# Shaping a minibinder for the phage gp6-like head-tail connector protein

Target, the phage gp6-like head-tail connector protein: MYESKAIVSIVDADYLRRYLRIDDDSEDAFLEELGRAATENLEHRLKRHVIARNSSDSEAVCTDKESVPAALRVWVGASVAFAYTNRESDSEKSFTSTPYFERLIDPWRAYK

Starting binder: QDEEERLSIRFLRFALNGLAILMEDNDDDFETALKAMKQIIEELKGSKKFRDELEEIEEELEEIERERRRRRRRQ

In silico complex, binder last:
């Protein structure tokens, strides 16, 4: 069976609610969507998966969610927080357009 | 320029929240994230326009470090 290329988010709604200091779970589905998008963006920047998609994915950073390096979770959380606070109208400026934040993820970047 | 630096400051404030959550995580992972954030702060200090904001972020970072040391003493 060929496994899906579905994005495995490295953060969940519980983590994101704590990150954003949100009191209720009414926006969990939206937060999960943002988490998947930020994780996908991270994987494009690293040129590797963070959590292995299957046992043959030997280039992934780690094999399970509990093993995800903290710096990557911080990066993804901040990306979600930025998108969440800017969702209303602004927009297209991404925090990831600055080179400063590449330093959090550089240790895990694949060279190709 | 100013907008790039403003966005970077917002990112740092959000990353502080993430670091505070990670206090109870693996010590090596916390230190790696902490080191990276300190380096970003130092690079942004070249900008004099956001000096006050960066000082606030540094103070909050130091408080996170102090709180982590307090929690580790129970270890």
């Amino acid at each position: 069976m060929y496994e899906s290329k579905a994005i495995v988010s490295i953060v969940d709604a519980d983590y994101l609610r704590r990150y954003l200091r949100i009191d209720d779970d009414s926006e969990d589905a939206f937060l999960e969507e943002l988490g998947r998008a930020a994780t996908e963006n991270l994987e494009h920047r690293l040129k590797r998966h963070v959590i292995a998609r299957n046992s043959s994915d030997s280039e992934a950073v780690c094999t399970d969610k509990e093993s995800v390096p903290a710096a990557l979770r911080v990066w993804v959380g901040a990306s979600v927080a930025f998108a969440y606070t800017n969702r209303e109208s602004d927009s297209e400026k991404s925090f990831t357009s600055t080179p400063y934040f590449e330093r959090l993820i550089d240790p895990w970047r694949a060279y190709k | 320029q100013d907008e790039e630096e403003r966005l970077s400051i917002r990112f740092l404030r959000f990353a502080l929240n993430g670091l505070a959550i990670l206090m109870e995580d693996n010590d090596d992972d916390f230190e790696t994230a902490l080191k990276a954030m300190k380096q970003i702060i130092e690079e942004l200090k070249g900008s004099k326009k956001f000096r006050d904001e960066l000082e606030e972020i540094e103070e909050e970072l130091e408080e996170i470090e102090r709180e982590r040391r307090r929690r580790r003493r129970r270890q």

All structures and binding effects here were computed, and only experiments could confirm them.

## 1. Phe14→Leu

Replacing Phe14 with leucine in the binder's first helix was predicted to be neutral, so the starting design remained the template. Leucine kept the backbone hydrogen bond to target Tyr19 and the packing against target Ala78, Ala81 and Phe82, although both it and binder Arg10 lost touch with target Thr85. A nonpolar side chain apparently sufficed without a ring.

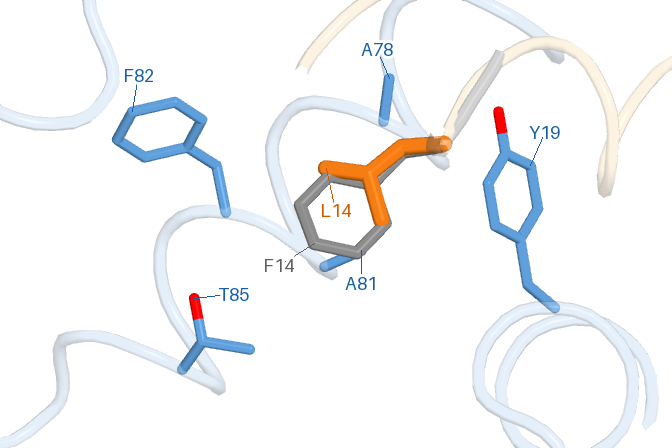
Phe14→Leu, with the old side chain in gray, the new one in orange, and target residues including Tyr19, Phe82 and Thr85 in blue. Each close-up shows one of several predicted models, with close polar atoms joined by dashes; the discussion ignores those that don't recur across predictions.

## 2. Phe11→Ile, Ala15→Met, Glu43→Asn

This design was predicted to bind more weakly and was set aside. Binder Phe11 had rested against target Trp75, Phe95, Phe101 and their neighbors, while binder Glu43, in the second helix, had formed a salt bridge with target Arg103. Losing that charge may have hurt, but the new complex could not be modelled reliably.

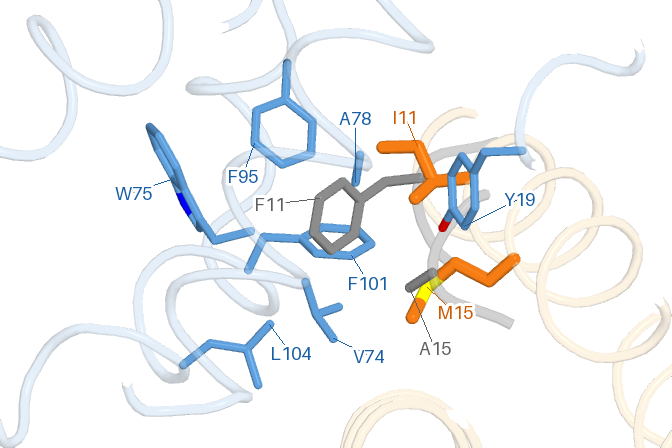
Phe11→Ile and Ala15→Met near target Trp75, Phe95 and Phe101.

## 3. Leu22→Ile

Leu22→Ile, late in the first helix, made no appreciable difference to predicted binding, and the template stayed. Leucine had touched target Ala70 and Val74, whereas isoleucine, which branches nearer the backbone, reached only Ala70. The Val74 contact therefore seemed dispensable.

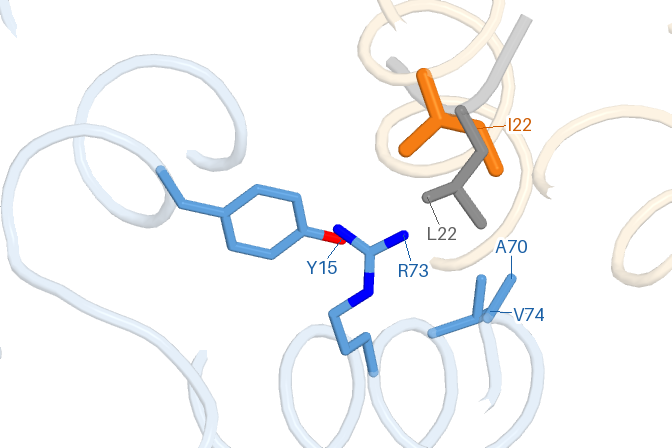
Leu22→Ile beside target Ala70 and Val74.

## 4. Phe11→Asn

Phe11→Asn, in the first helix, was predicted to be beneficial and entered the template. The smaller, polar asparagine still met target Phe95 and Phe101 but gave up target Trp75, Ala78 and Leu104. Binder Asn17 also lost its hydrogen bond to target Arg21. These losses did not explain the gain, though the bulky ring may have crowded the site.

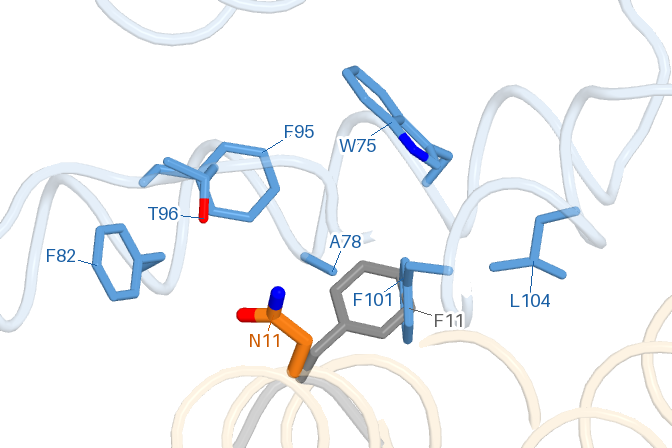
Phe11→Asn among target Trp75, Phe95, Phe101 and Leu104.

## 5. Asp29→Glu

In the second helix, Asp29→Glu was predicted to be deleterious and was not adopted. Aspartate had sat against target Ala70 and hydrogen-bonded to its backbone. Glutamate carries the same charge one carbon farther out, which may have fitted this template poorly, but no dependable structure emerged to show it.

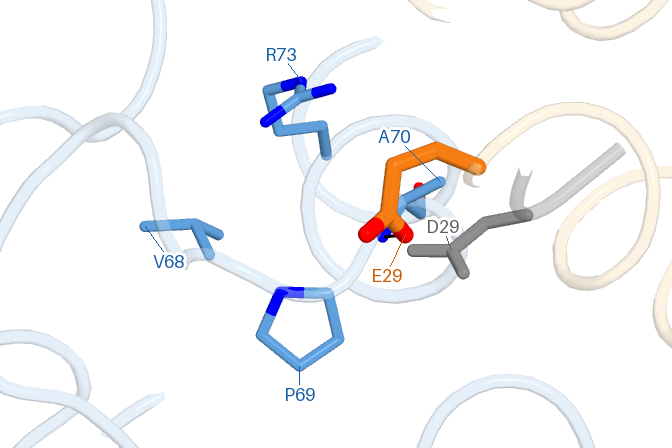
Asp29→Glu near target Pro69, Ala70 and Arg73.

## 6. Ser8→His, Gly18→Trp, Ala36→Glu

Together, these replacements were predicted to be strongly deleterious and were discarded. The binder's placement became uncertain, leaving only the old contacts as clues. Binder Ser8 had hydrogen-bonded to target Thr98, and binder Gly18 had grazed target Tyr15, Tyr19 and Val74, perhaps leaving no room for tryptophan. Binder Ala36 had faced target Leu104, a nonpolar partner ill suited to glutamate.

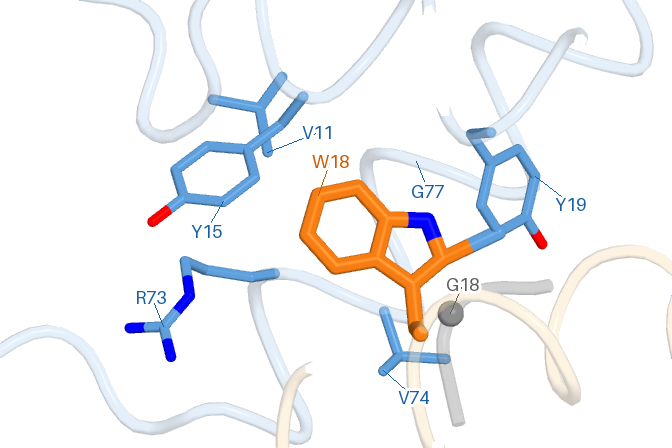
Gly18→Trp near target Tyr15, Tyr19 and Val74.

## 7. Glu3→Asp, Leu12→Asn, Ala15→Gln

With these first-helix replacements, the design was predicted to bind far more weakly, so the template stood. Binder Leu12 and Ala15 had both leaned on target Phe101, and polar amides plausibly made poorer partners for its ring. Shortening binder Glu3 might also have disturbed its salt bridge with target Lys93. The new model was too uncertain to check either idea.

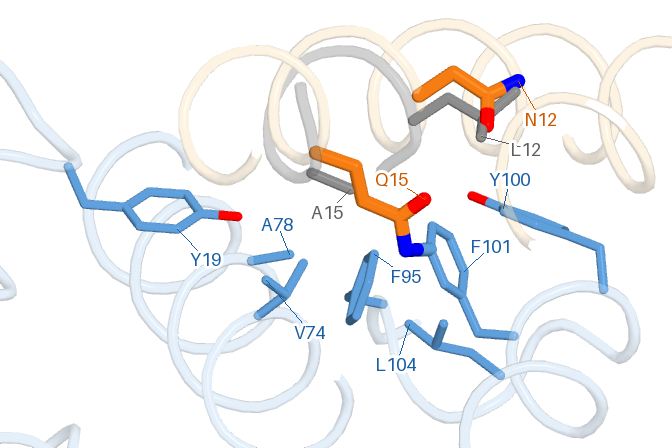
Ala15→Gln and Leu12→Asn near target Phe95, Tyr100 and Phe101.

## 8. Glu3→Ala, Arg10→Lys, Ala36→Leu

This combination was predicted to bind far more tightly and became the template. Where binder Ala36 had touched only target Leu104, leucine also reached target Pro107 and Trp108. Meanwhile, binder position 3 lost its salt bridge with target Lys93, and position 10 lost its hydrogen bond to target Asn86 and most of its contact with target Phe82. Broader nonpolar packing may have outweighed those losses, but no replacement was tested alone.

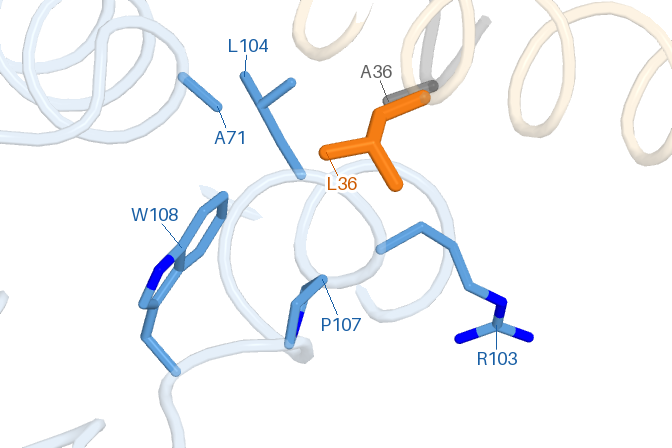
Ala36→Leu beside target Leu104, Pro107 and Trp108.

## 9. Leu7→Val, Ala15→Leu, Leu22→Asn

These first-helix replacements were predicted to be highly deleterious and were dropped. Binder Leu7 had lain against target Phe82 and Thr98, but the shorter valine scarcely reached the target. Binder Leu15 added packing with target Val74 and Ala78, and binder Asn22 traded target Ala70 for hydrogen bonds to target Tyr15 and Arg73. Elsewhere, binder Asn17 lost its hydrogen bond to target Tyr19, and binder Glu24 its salt bridge with target Arg18, suggesting that the helix had shifted unfavorably.

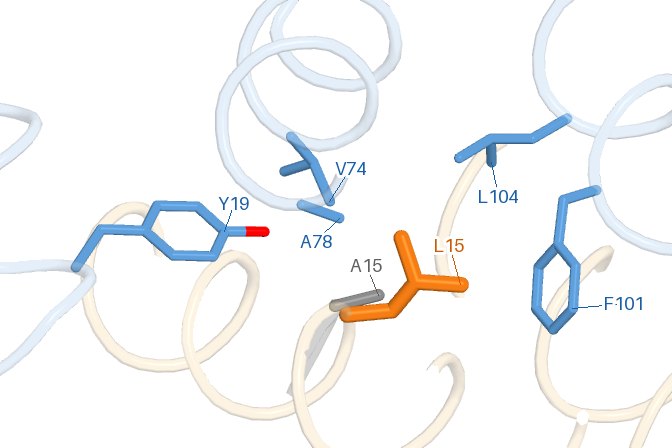
Ala15→Leu among target Val74, Ala78 and Phe101.

## 10. Ala20→Glu, Ile21→Leu, Ala33→Ile

The resulting design was predicted to bind much more weakly and was not kept. Binder Glu20 gained a salt bridge with target Arg21, and binder Leu21 retained isoleucine's partners, target Tyr15, Arg18 and Tyr19. In the second helix, however, Ile33 only brushed target Ala71, where alanine had nestled. Binder Asp25 and Asp27 lost their salt bridges, and Asp29 its hydrogen bond, which together may have cost more than the new charge pair offered.

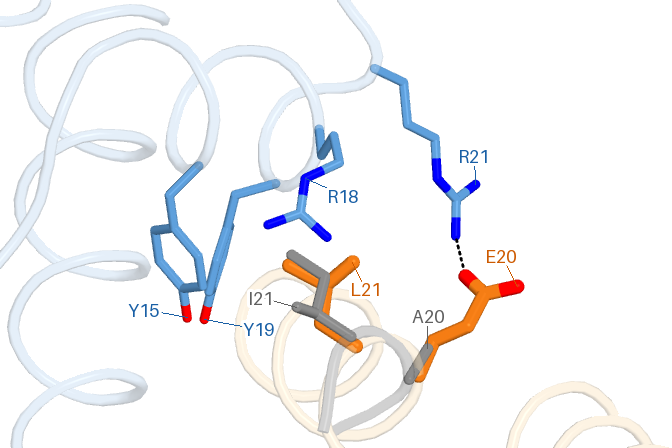
Ile21→Leu and Ala20→Glu beside target Tyr15, Arg18, Tyr19 and Arg21.

## 11. Phe14→Trp, Asp27→Tyr, Glu43→Asn

This set was predicted to be deleterious, leaving the template unchanged. Binder Trp14 gained packing against target Tyr19 and Leu20 but left target Phe82. In the binder's loop, Tyr27 met target Arg73 through packing and a hydrogen bond in place of a salt bridge, while binder Asn43 lost target Arg103 altogether. Removing the acidic partners of these arginines was a plausible cause.

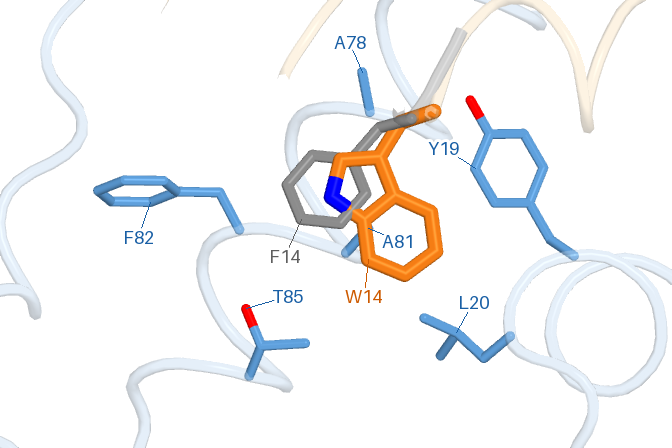
Phe14→Trp near target Tyr19, Leu20 and Phe82.

## 12. Asn17→Leu, Asp29→Glu, Ala33→Ile

Made together, these replacements were predicted to be beneficial and were carried forward. Binder Leu17 gave up asparagine's hydrogen bonds but offered a nonpolar surface to target Tyr19. Binder Glu29 kept the bond to the backbone of target Ala70, touched target Pro69 and formed a salt bridge with target Arg73. Binder Ile33 settled against target Ala70 and Ala71.

Asp29→Glu had been unfavorable alone in design 5, and Ala33→Ile had belonged to an unfavorable set in design 10. Their effects probably depended on the surrounding sequence.

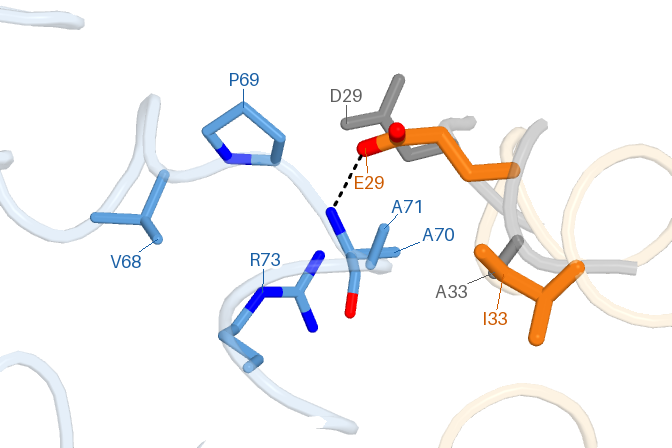
Asp29→Glu and Ala33→Ile beside target Pro69, Ala70, Ala71 and Arg73.

## 13. Ala15→Asp, Leu17→Val, Glu29→Leu

Compared with the new template, this design was predicted to bind far more weakly and was rejected. No trustworthy bound arrangement emerged. Binder Asp15 would have put a charge beside target Phe101, binder Val17 offered less reach toward target Tyr19, and binder Leu29 had no charge to pair with target Arg73. Any of these could have contributed.

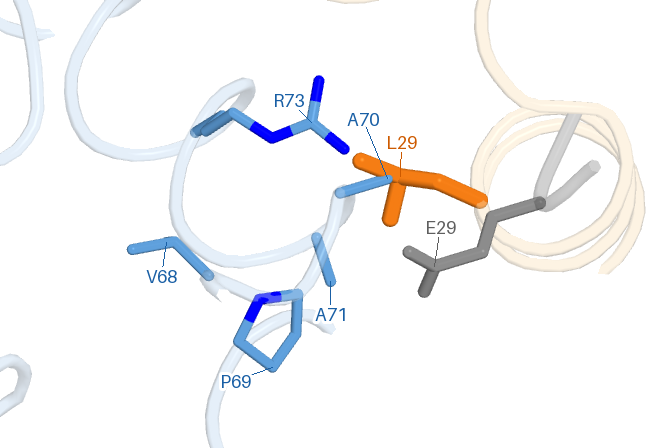
Glu29→Leu, overlaid on the template's pose, near target Ala70 and Arg73.

## 14. Ser8→Leu, Glu29→Met, Glu43→Trp

A strongly deleterious effect was predicted for these replacements, and the template was retained. Binder Ser8 had hydrogen-bonded to target Thr98, and the binder's Glu29 and Glu43 had paired with target Arg73 and Arg103. Bulky, largely nonpolar side chains presumably could not stand in for them, although their new contacts remained unresolved.

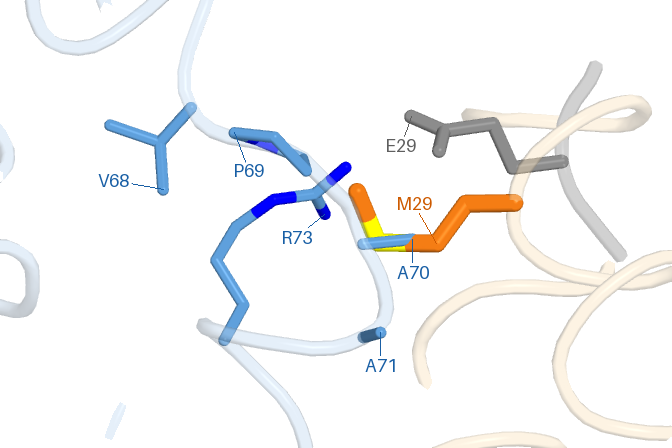
Glu29→Met, superimposed on the template's pose, near target Pro69, Ala70 and Arg73.

## 15. Asp27→Lys, Glu29→Lys, Leu44→Glu

This design was predicted to bind much more weakly and went no further. The complex could not be modelled with confidence, but binder Asp27 and Glu29 had both paired with target Arg73, which lysines would be expected to repel. In the second helix, Glu44 also put a charge where leucine had covered target Tyr100.

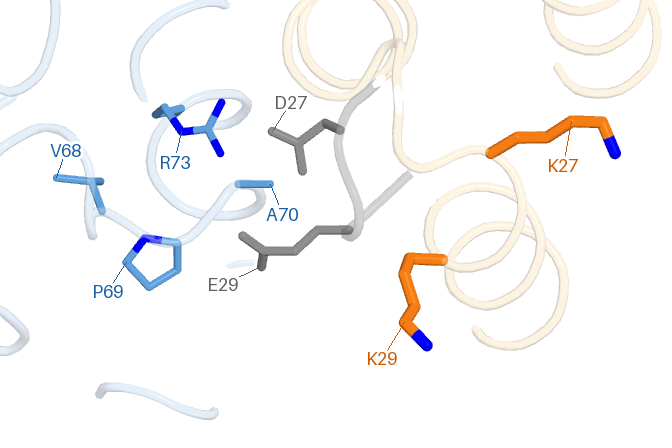
Glu29→Lys and Asp27→Lys, laid onto the template's pose, near target Ala70 and Arg73.

## 16. Lys10→Glu, Ala15→Val, Leu36→Ala

With these replacements, the design was predicted to bind more tightly and became the template. Binder Val15 kept alanine's contact with target Phe101 and added target Phe95, plausibly filling that aromatic patch better. Binder Glu10 only skimmed target Phe82, while lysine had lacked any steady partner. Binder Ala36 kept target Arg103 but lost Leu104, and binder Leu7 gained target Phe82, Lys93 and Ser97. The benefit could not be assigned to any one replacement.

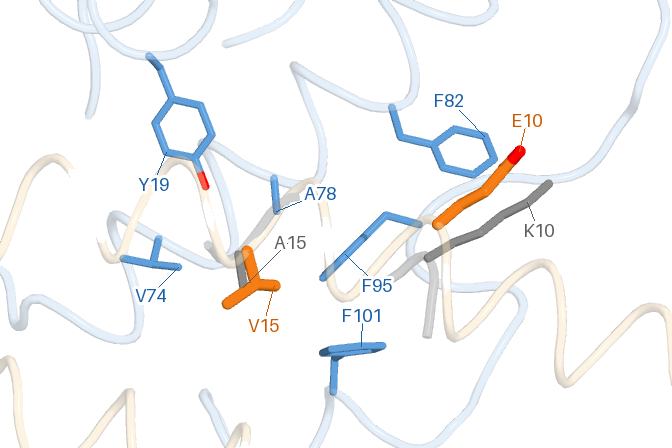
Ala15→Val and Lys10→Glu near target Phe82, Phe95 and Phe101.

## The resulting binder

Design 16 was the best overall: QDAEERLSIENLRFVLLGLAILMEDNDDEFETILKAMKQIIEELKGSKKFRDELEEIEEELEEIERERRRRRRRQ

It was predicted to bind far more tightly than the starting design, with a confidently modelled interface. It carried Glu3→Ala, Arg10→Glu, Phe11→Asn, Ala15→Val, Asn17→Leu, Asp29→Glu and Ala33→Ile, while position 36 had returned to alanine.

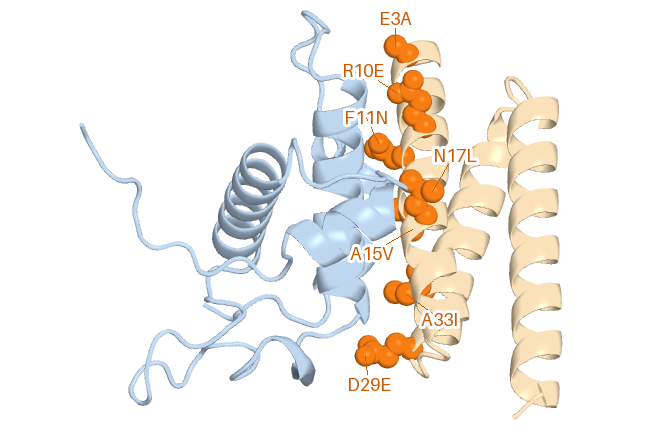
The whole final complex, with the target in pale blue, the binder in pale orange and side chains that differ from the start as orange spheres.

## What this target wants from a binder

The predictions favored nonpolar side chains along the target's aromatic surface. In the binder's first helix, Leu7 and Phe14 met target Phe82, Leu12 and Val15 met target Phe101, and Leu17 and Ile21 met target Tyr19. In its second helix, Ile33 lay on target Ala71, while Ile40 and Leu44 covered target Tyr100. Bulk was not always useful: leucine served about as well as phenylalanine at binder position 14, and asparagine did better than phenylalanine at position 11, eventually hydrogen-bonding to target Thr98 and the backbone of Phe95.

Around this core, the favored designs matched target arginines with acidic side chains. Binder Glu24 paired with target Arg18 and Arg21, Asp25 with target Arg18, Asp27 with target Arg73, and Glu43 with target Arg103. Binder position 29 bonded to the backbone of target Ala70, with the choice of aspartate or glutamate apparently depending on context.

The predictions argued against removing or reversing the charges at binder positions 27, 29 and 43, placing polar groups at positions 12, 15 or 44, shortening Leu7, or putting a large side chain at Gly18. These cautions came from combined replacements, so each remained an inference about predicted binding.